# Design review: a nanobody against ferredoxin

The target is ferredoxin from Candidatus Collierbacteria.

Target sequence: MSDPRLKRKFIVSIDPERCIGCGSCESISELIFKLNEKGVAEVRSQDGDDEDKLLAAQSCPTNAIKVVDLETGEVQWPKVKIQKGGEEGEE

Starting nanobody, numbered sequentially along the chain: QVQLVESGGGLVQPGGSLRLSCAASGSSSSYTVRGWYRQAPGKQRELVAHIFDSGGTNYADSVKGRFTISRDNAKNTVYLQMNSLKPEDTAVYYCNEISYSNYFSYDDDGLLYYSWGQGTQVTVSS

Folding the sequences together gives this model.
């Protein structure tokens, strides 16, 4: 049987208003994340490992990183509900 | 809004090659992932390959080393080069486009938007 995660791909997005610039995401993967000149994280590329995307989101102290399954639109992180239009597919 | 048209399918012998094309027309968002999926009779649709705006690619294990996804941004077209074709590659191949944003907010959640082509048949048979 194939590994189920071989058929998954995630998209990360960042809430720049929540990001405090801790740098953990960039340390986890400089391929995916970079701090800009204002000290706010930006997505540099989506083509990195899904595990790094999840680890970065889980390590973010302000939940400024959202991880979504590309095929289904289901939010993989954060686990805590985002109120009032925080997730894809709310409608 | 975005219209996707696949072409290049057909009948081919085992070991042969085909190149699929997926031309996009209409408006597109700032960031996209273009991809190919396939569905064989009686099977669930499965991912074949993705290509990101950055050029990064992802392949299903069953096609690695045989298939190559590429894009021509000037023509707004994505290709799937299929080499060393096997009977188990027989399926309808669909291209898609997923529009996404690299940012979100809790006041205005970024949405993923999905567009699909109509499919093109690939048959690998002796």
């Amino acid at each position: 049987m194939s590994d189920p995660r071989l058929k998954r791909k995630f998209i990360v997005s960042i809430d720049p208003e929540r990001c405090i610039g801790c740098g953990s995401c960039e340390s986890i993967s400089e391929l995916i994340f970079k701090l800009n000149e204002k000290g706010v994280a930006e997505v540099r590329s989506q083509d990195g490992d899904d595990e790094d995307k999840l680890l970065a989101a889980q390590s973010c102290p302000t939940n400024a990183i959202k991880v979504v399954d590309l095929e289904t639109g289901e939010v993989q992180w954060p686990k805590v509900k985002i109120q009032k239009g925080g997730e894809e597919g709310e409608e | 809004q975005v219209q996707l048209v696949e072409s290049g399918g057909g009948l081919v012998q085992p070991g042969g090659s085909l190149r699929l094309s997926c031309a996009a027309s209409g408006s597109s968002s700032s960031y996209t992932v273009r991809g190919w999926y396939r569905q064989a009779p009686g099977k669930q649709r499965e991912l074949v390959a993705h290509i990101f705006d950055s050029g990064g690619t992802n392949y299903a294990d069953s096609v690695k080393g045989r298939f190559t996804i590429s894009r021509d941004n000037a023509k707004n077209t994505v290709y799937l080069q299929m080499n060393s074709l096997k009977p188990e590659d027989t399926a309808v191949y669909y291209c898609n486009e997923i529009s996404y944003s690299n940012y979100f907010s809790y006041d205005d959640d970024g949405l993923l938007y999905y567009s699909w082509g109509q499919g093109t048949q690939v048959t690998v048979s002796s």

All structures and binding effects described here are computed predictions, not measurements.

## The CDR3 contacts and neighboring CDR2 positions

The first candidate combines G56A in CDR2 with Y103T in CDR3, and it outperforms the starting design in silico. Binder Ala56 only grazes target Asp47, as the glycine does, and the smaller Thr103 keeps the tyrosine's contact with target Pro16. Binder Phe52 loses touch with target Ile11. These contacts do not explain the gain, and neither mutation can be credited alone. Both are carried forward.

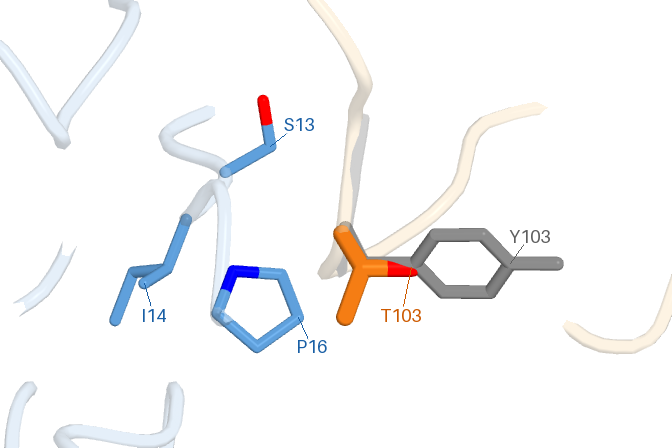
Y103T is shown with target Ser13, Ile14 and Pro16, with the old side chain in gray, the new one in orange and target residues in blue. These views use one predicted model apiece and draw its polar contacts as dashes; the description keeps to bonds found in a majority of the models.

Y100T, in CDR3, is predicted to diminish binding sharply relative to the best design so far. Binder Tyr100 lies against target Ile11 and Gln46, and with threonine there the nanobody has no reliable placement. A short, branched side chain probably cannot cover the surface that the phenol ring spans.

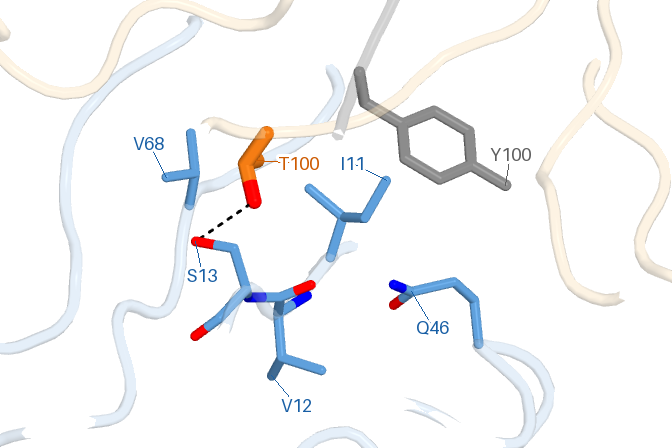
Y100T is shown with target Ile11, Val12, Ser13, Gln46 and Val68.

Pairing S54G in CDR2 with Y114F in CDR3 leaves predicted binding about level, and the pair is not kept. Each mutation removes a hydroxyl. Binder Ser54 gives up its hydrogen bond to target Asp47. Binder Tyr114 bonds to the backbone of target Leu70 and Gly73 and rests on Glu71, whereas phenylalanine only brushes Leu70. New contacts, from binder Leu47 to target Glu71 and binder Phe52 to target Arg8, may compensate, or the lost bonds may be worth little.

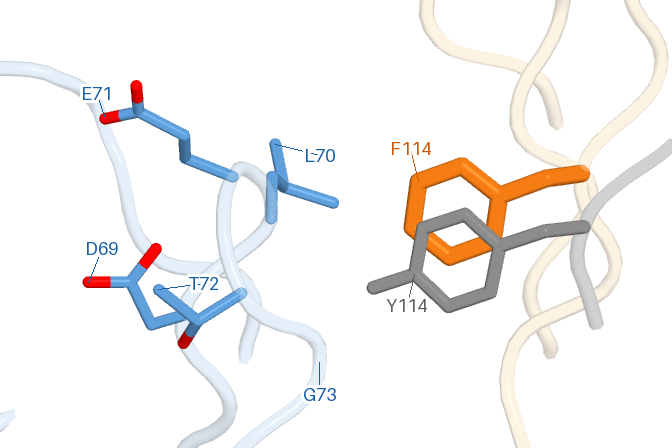
Y114F is shown beside the target stretch from Asp69 to Gly73.

A candidate with L111I and Y114L, both in CDR3, underperforms by a wide margin in silico. In the best design so far, binder Leu111 touches target Ser13 and Val68, while binder Tyr114 holds the loop around target Leu70. The variant's pose is too uncertain to read. Since the candidate with phenylalanine at 114 holds level, losing the ring may matter, although the branching of Ile111 close to the backbone could also disturb CDR3.

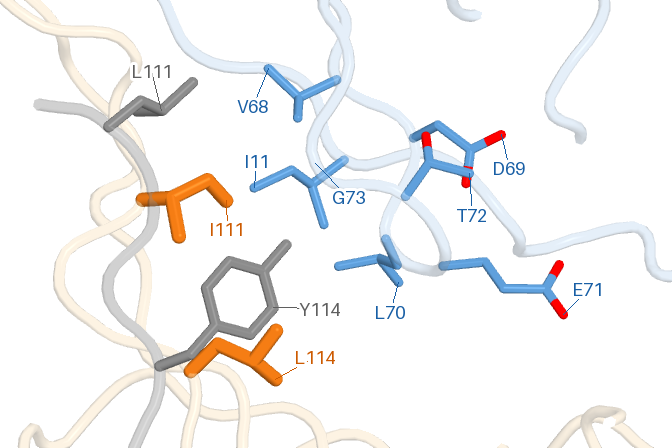
Y114L and L111I are shown with target Ile11 and the stretch from Val68 to Gly73.

With I98V in CDR3, predicted binding is essentially unchanged. Valine is a carbon shorter but still reaches target Leu70, which suggests that either aliphatic side chain serves this hydrophobic contact. A salt bridge appears between binder Asp107 and target Lys84 without a net benefit, and the binder keeps Ile98.

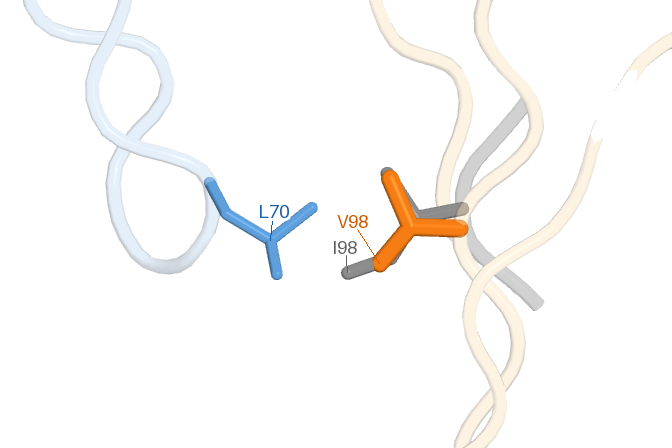
I98V is shown next to target Leu70.

The CDR3 mutations Y100E and Y106R together are predicted to diminish binding greatly. Binder Tyr100 covers target Ile11 and Gln46, and binder Tyr106 leans on target Arg18 and Pro78 while hydrogen bonding to the Asn63 backbone. The charged replacements yield no dependable complex. Glutamate beside a hydrophobic isoleucine and arginine beside another arginine are both plausible penalties, but their effects cannot be separated.

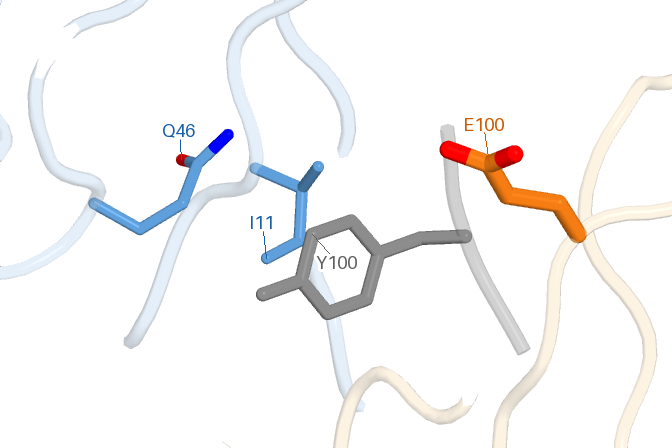
Y100E, laid onto the earlier design's pose, is shown with target Ile11 and Gln46.

F104T, also in CDR3, performs on a par with the best design so far in silico. Binder Phe104 spreads across target Ser13 to Asp15 and Ala64 to Lys66. Threonine retains the packing only at Ser13 and Lys66, but it preserves the main-chain hydrogen bond to target Ile14.

That backbone pairing needs no particular side chain and may matter more than the ring. Shifts elsewhere could also balance the loss: binder Leu47 and Phe52 gain target Glu71 and Arg8, while binder Tyr106 and Leu111 release target Asn63 and Val68. Phe104 stays.

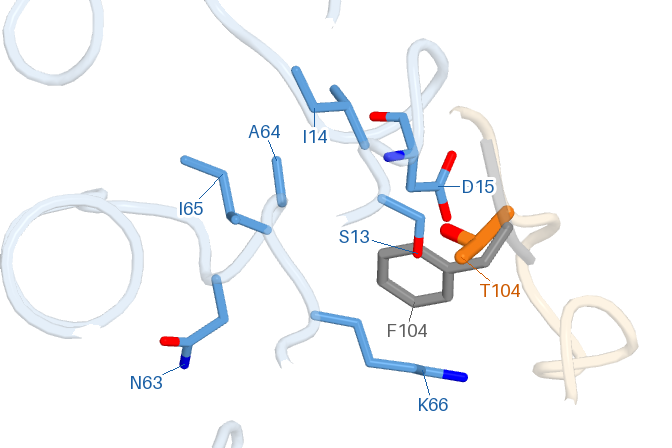
F104T is shown with target Ser13 to Asp15 and Asn63 to Lys66.

Y100F removes only the hydroxyl from this CDR3 tyrosine, and the candidate underperforms in silico. The ring still meets target Ile11 and Gln46, and binder Phe52, Ala56 and Thr57 even gain contacts with target Arg8, so the contacts do not account for the decline. The hydroxyl has no identified bonding partner, though it may suit the polar surroundings of target Gln46. The penalty is milder than with threonine, suggesting that ring and hydroxyl both contribute.

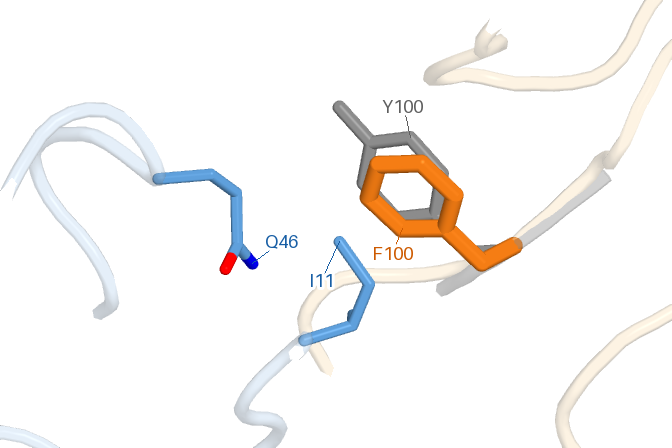
Y100F is shown with target Ile11 and Gln46.

Combining S54G in CDR2 with Y100N in CDR3 is predicted to diminish binding severely. The binder loses the serine that bonds to target Asp47 and the ring that covers target Ile11 and Gln46, and it cannot be placed with confidence. S54G also belongs to an earlier neutral pair, so suspicion falls on Asn100. Polarity without a broad aromatic face seems a poor substitute for tyrosine.

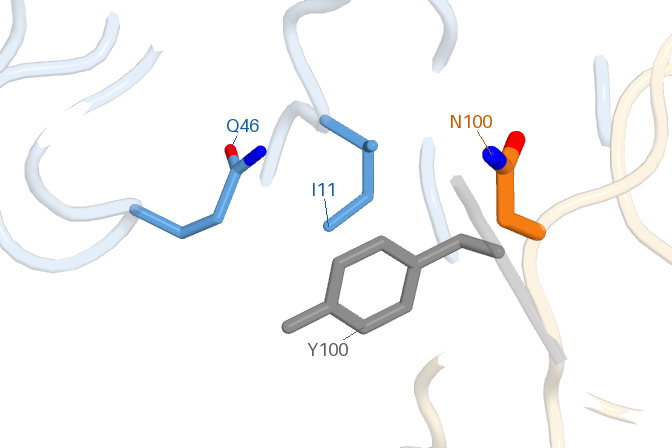
Y100N, laid onto the earlier design's pose, is shown with target Ile11 and Gln46.

## Around target Arg8 and Leu70

The single CDR2 mutation D53S is predicted to boost binding, and it joins G56A and Y103T in the best design so far. Neither aspartate nor serine makes a lasting contact with the target here. Elsewhere, binder Leu47 gains packing and a backbone hydrogen bond with target Glu71, binder Phe52 reaches target Arg8, and binder Tyr106 leaves target Pro78.

The same gains occur in neutral candidates, so they are an incomplete explanation. The benefit is presumably indirect, perhaps from a change in loop shape or from removing negative charge from a loop that faces target Asp47.

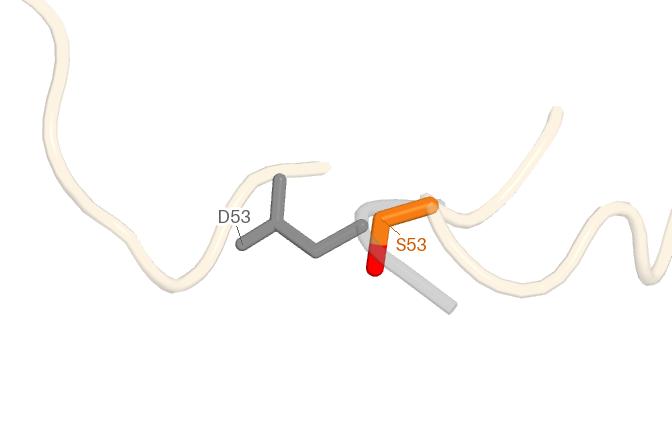
D53S is shown with no target residue close enough to be drawn.

F52S in CDR2, together with L111V in CDR3, underperforms heavily in silico. Binder Phe52 now bridges target Arg8, Gln46 and Leu70, while binder Leu111 has no persistent partner. The variant settles into no trustworthy pose. Loss of the ring is the likelier cause, because serine is too small to link those separate target loops, but an effect of valine on CDR3 remains possible.

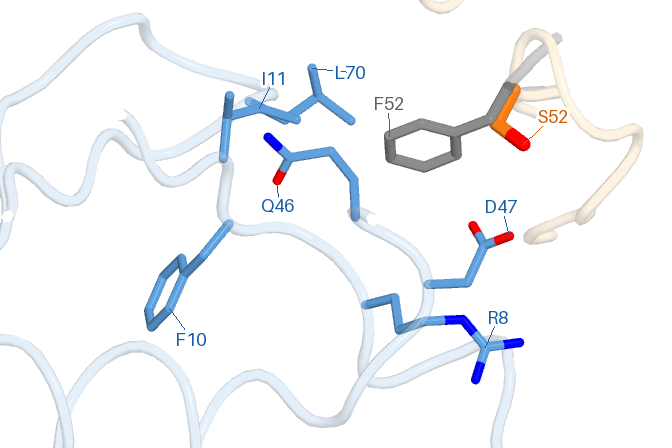
F52S is shown with target Arg8, Phe10, Ile11, Gln46, Asp47 and Leu70.

The next candidate carries V33G in CDR1 and Y106L in CDR3, and it is predicted to diminish binding steeply. Binder Val33 sits against target Leu70. Binder Tyr106, in the best design so far, lies along target Lys84 and Glu88 and hydrogen bonds to the latter. No reliable pose shows what replaces these contacts. Glycine could leave a gap beside Leu70 and loosen CDR1, while leucine cannot make a side-chain hydrogen bond, so either mutation could be responsible.

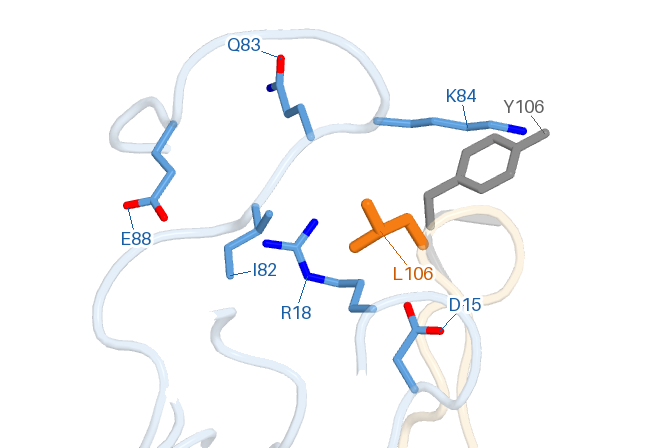
Y106L is shown with target Asp15, Arg18, Ile82, Gln83, Lys84 and Glu88.

With N58I in CDR2 and L111G in CDR3, the nanobody outperforms the best design so far in silico, and both mutations are carried forward. Binder Asn58 touches only target Arg8, whereas isoleucine extends over Leu6, Arg8 and Lys9. Arginine and lysine have long hydrocarbon stems, so even a basic stretch can offer a good surface to a nonpolar side chain.

Binder Gly111 just skims target Lys66, but its flexibility may help CDR3 settle, and binder Tyr106 gains packing and a backbone hydrogen bond with target Asp15. A possible cost is that binder Lys64 comes near the like-charged target Arg5. Each mutation's share of the improvement is unknown.

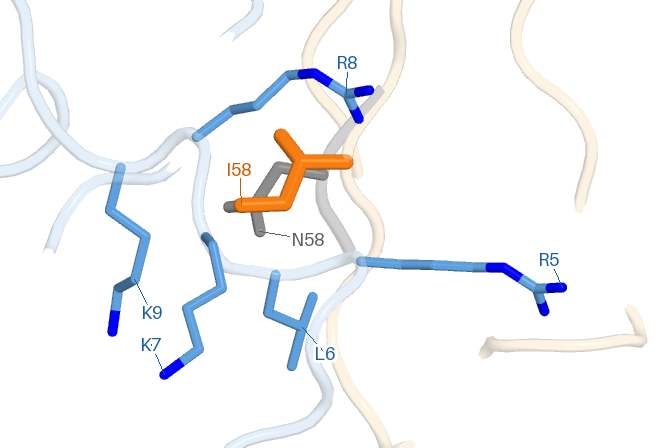
N58I is shown along the target stretch from Arg5 to Lys9.

## The target's strands and adjoining loops

L112Y, in CDR3, is predicted to diminish binding drastically. Binder Leu112 nestles against target Val68 and Leu70, and tyrosine leaves the complex without a well-defined arrangement. This aliphatic patch probably fits leucine closely and cannot accommodate a longer, rigid ring with a polar tip.

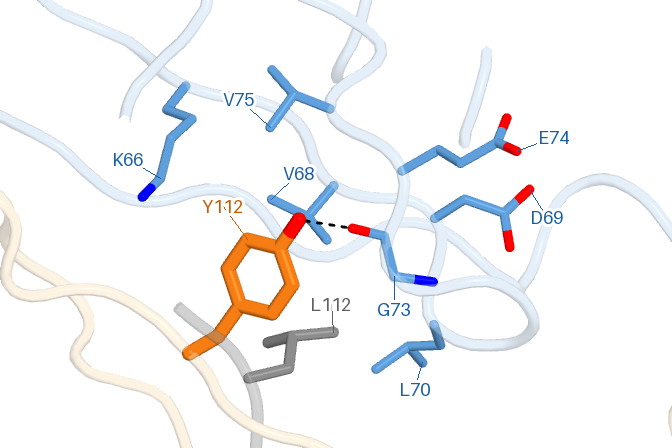
L112Y is shown with target residues including Lys66, Val68, Leu70 and Val75.

A candidate joining S54G in CDR2 to F104R in CDR3 underperforms severely in silico. Binder Ser54 bonds to target Asp47, and binder Phe104 pairs with the target Ile14 backbone while its contact surface now extends to target Ile82. The variant's placement is uncertain. Earlier candidates containing S54G or F104T hold level, so arginine's length and positive charge near target Lys66 are a likelier problem than the missing ring alone. Those comparisons use an earlier design, however, and do not isolate the cause.

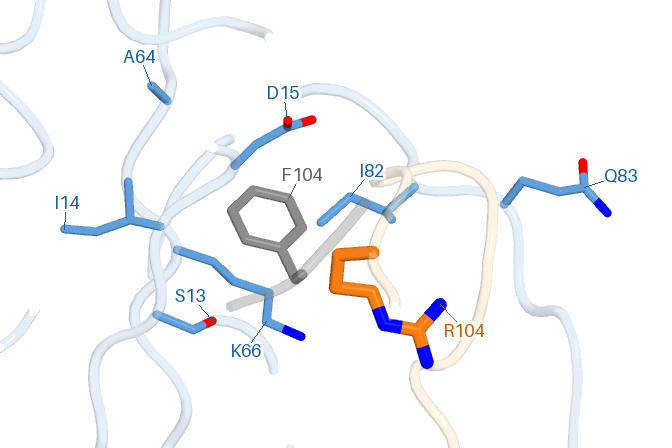
F104R, laid onto the earlier design's pose, is shown with target residues including Ile14, Asp15, Lys66 and Ile82.

T57V in CDR2 and S105A in CDR3 each remove a hydroxyl, and together they are predicted to diminish binding by a large margin. Binder Thr57 has a backbone hydrogen bond with target Arg8, whereas valine makes no stable contact. Binder Ser105 lightly touches target Asp15, Ile82 and Gln83, and alanine grazes only Asp15.

The neighbors shift too. Binder Phe104 loses target Ile82, and binder Tyr106 loses its packing against target Asp15 and its bond to the Asn63 backbone, though binder Gly110 gains a backbone bond with target Lys66. One or both hydroxyls may help hold the loops in shape, and neither mutation is kept.

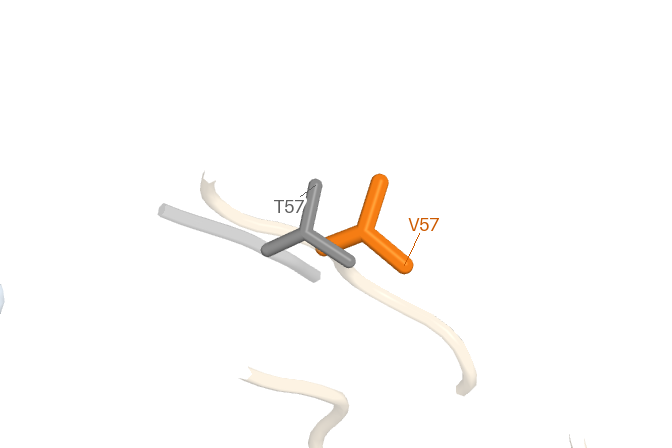
T57V is shown with no target residue near enough to be drawn.

## The whole interface

The best design overall carries D53S, G56A, N58I, Y103T and L111G. It far outperforms the starting nanobody in silico, and its interface is predicted with confidence.

Final sequence: QVQLVESGGGLVQPGGSLRLSCAASGSSSSYTVRGWYRQAPGKQRELVAHIFSSGATIYADSVKGRFTISRDNAKNTVYLQMNSLKPEDTAVYYCNEISYSNTFSYDDDGGLYYSWGQGTQVTVSS

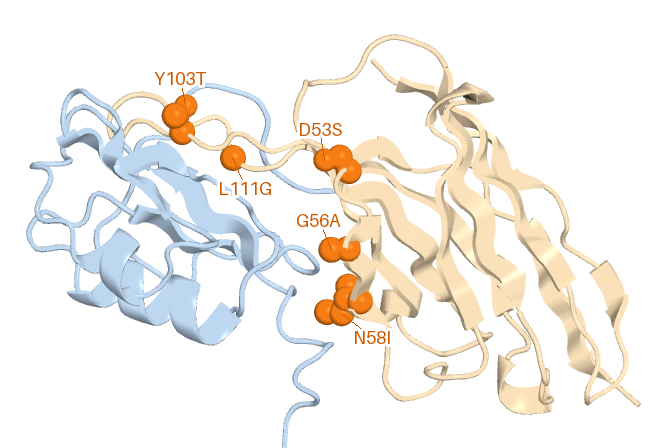
The whole final complex is shown with the target in pale blue, the binder in pale orange and the side chains that differ from the start as orange spheres.

The predictions favor a binder that surrounds target Leu70 with Val33, His50, Phe52, Ile98 and Leu112, and covers target Ile11 and Gln46 with Tyr100. Single mutations give the firmest evidence: binder position 100 prefers tyrosine to phenylalanine and especially to threonine, 112 prefers leucine to tyrosine, and 98 accepts valine. Paired mutations suggest, less firmly, keeping aromatic rings at 52, 106 and 114, valine at 33, and small hydroxyl side chains at 57 and 105.

Binder Asn102 and Phe104 pair with the backbone of target Ile14, and threonine is acceptable at binder positions 103 and 104. The predictions also favor serine over aspartate at 53, alanine at 56 together with threonine at 103, and isoleucine at 58, against target Leu6, Arg8 and Lys9, together with glycine at 111. They disfavor candidates that put charged residues in place of the rings at 100, 104 or 106, shrink the side chains at 33, 52 or 100, or add bulk at 112.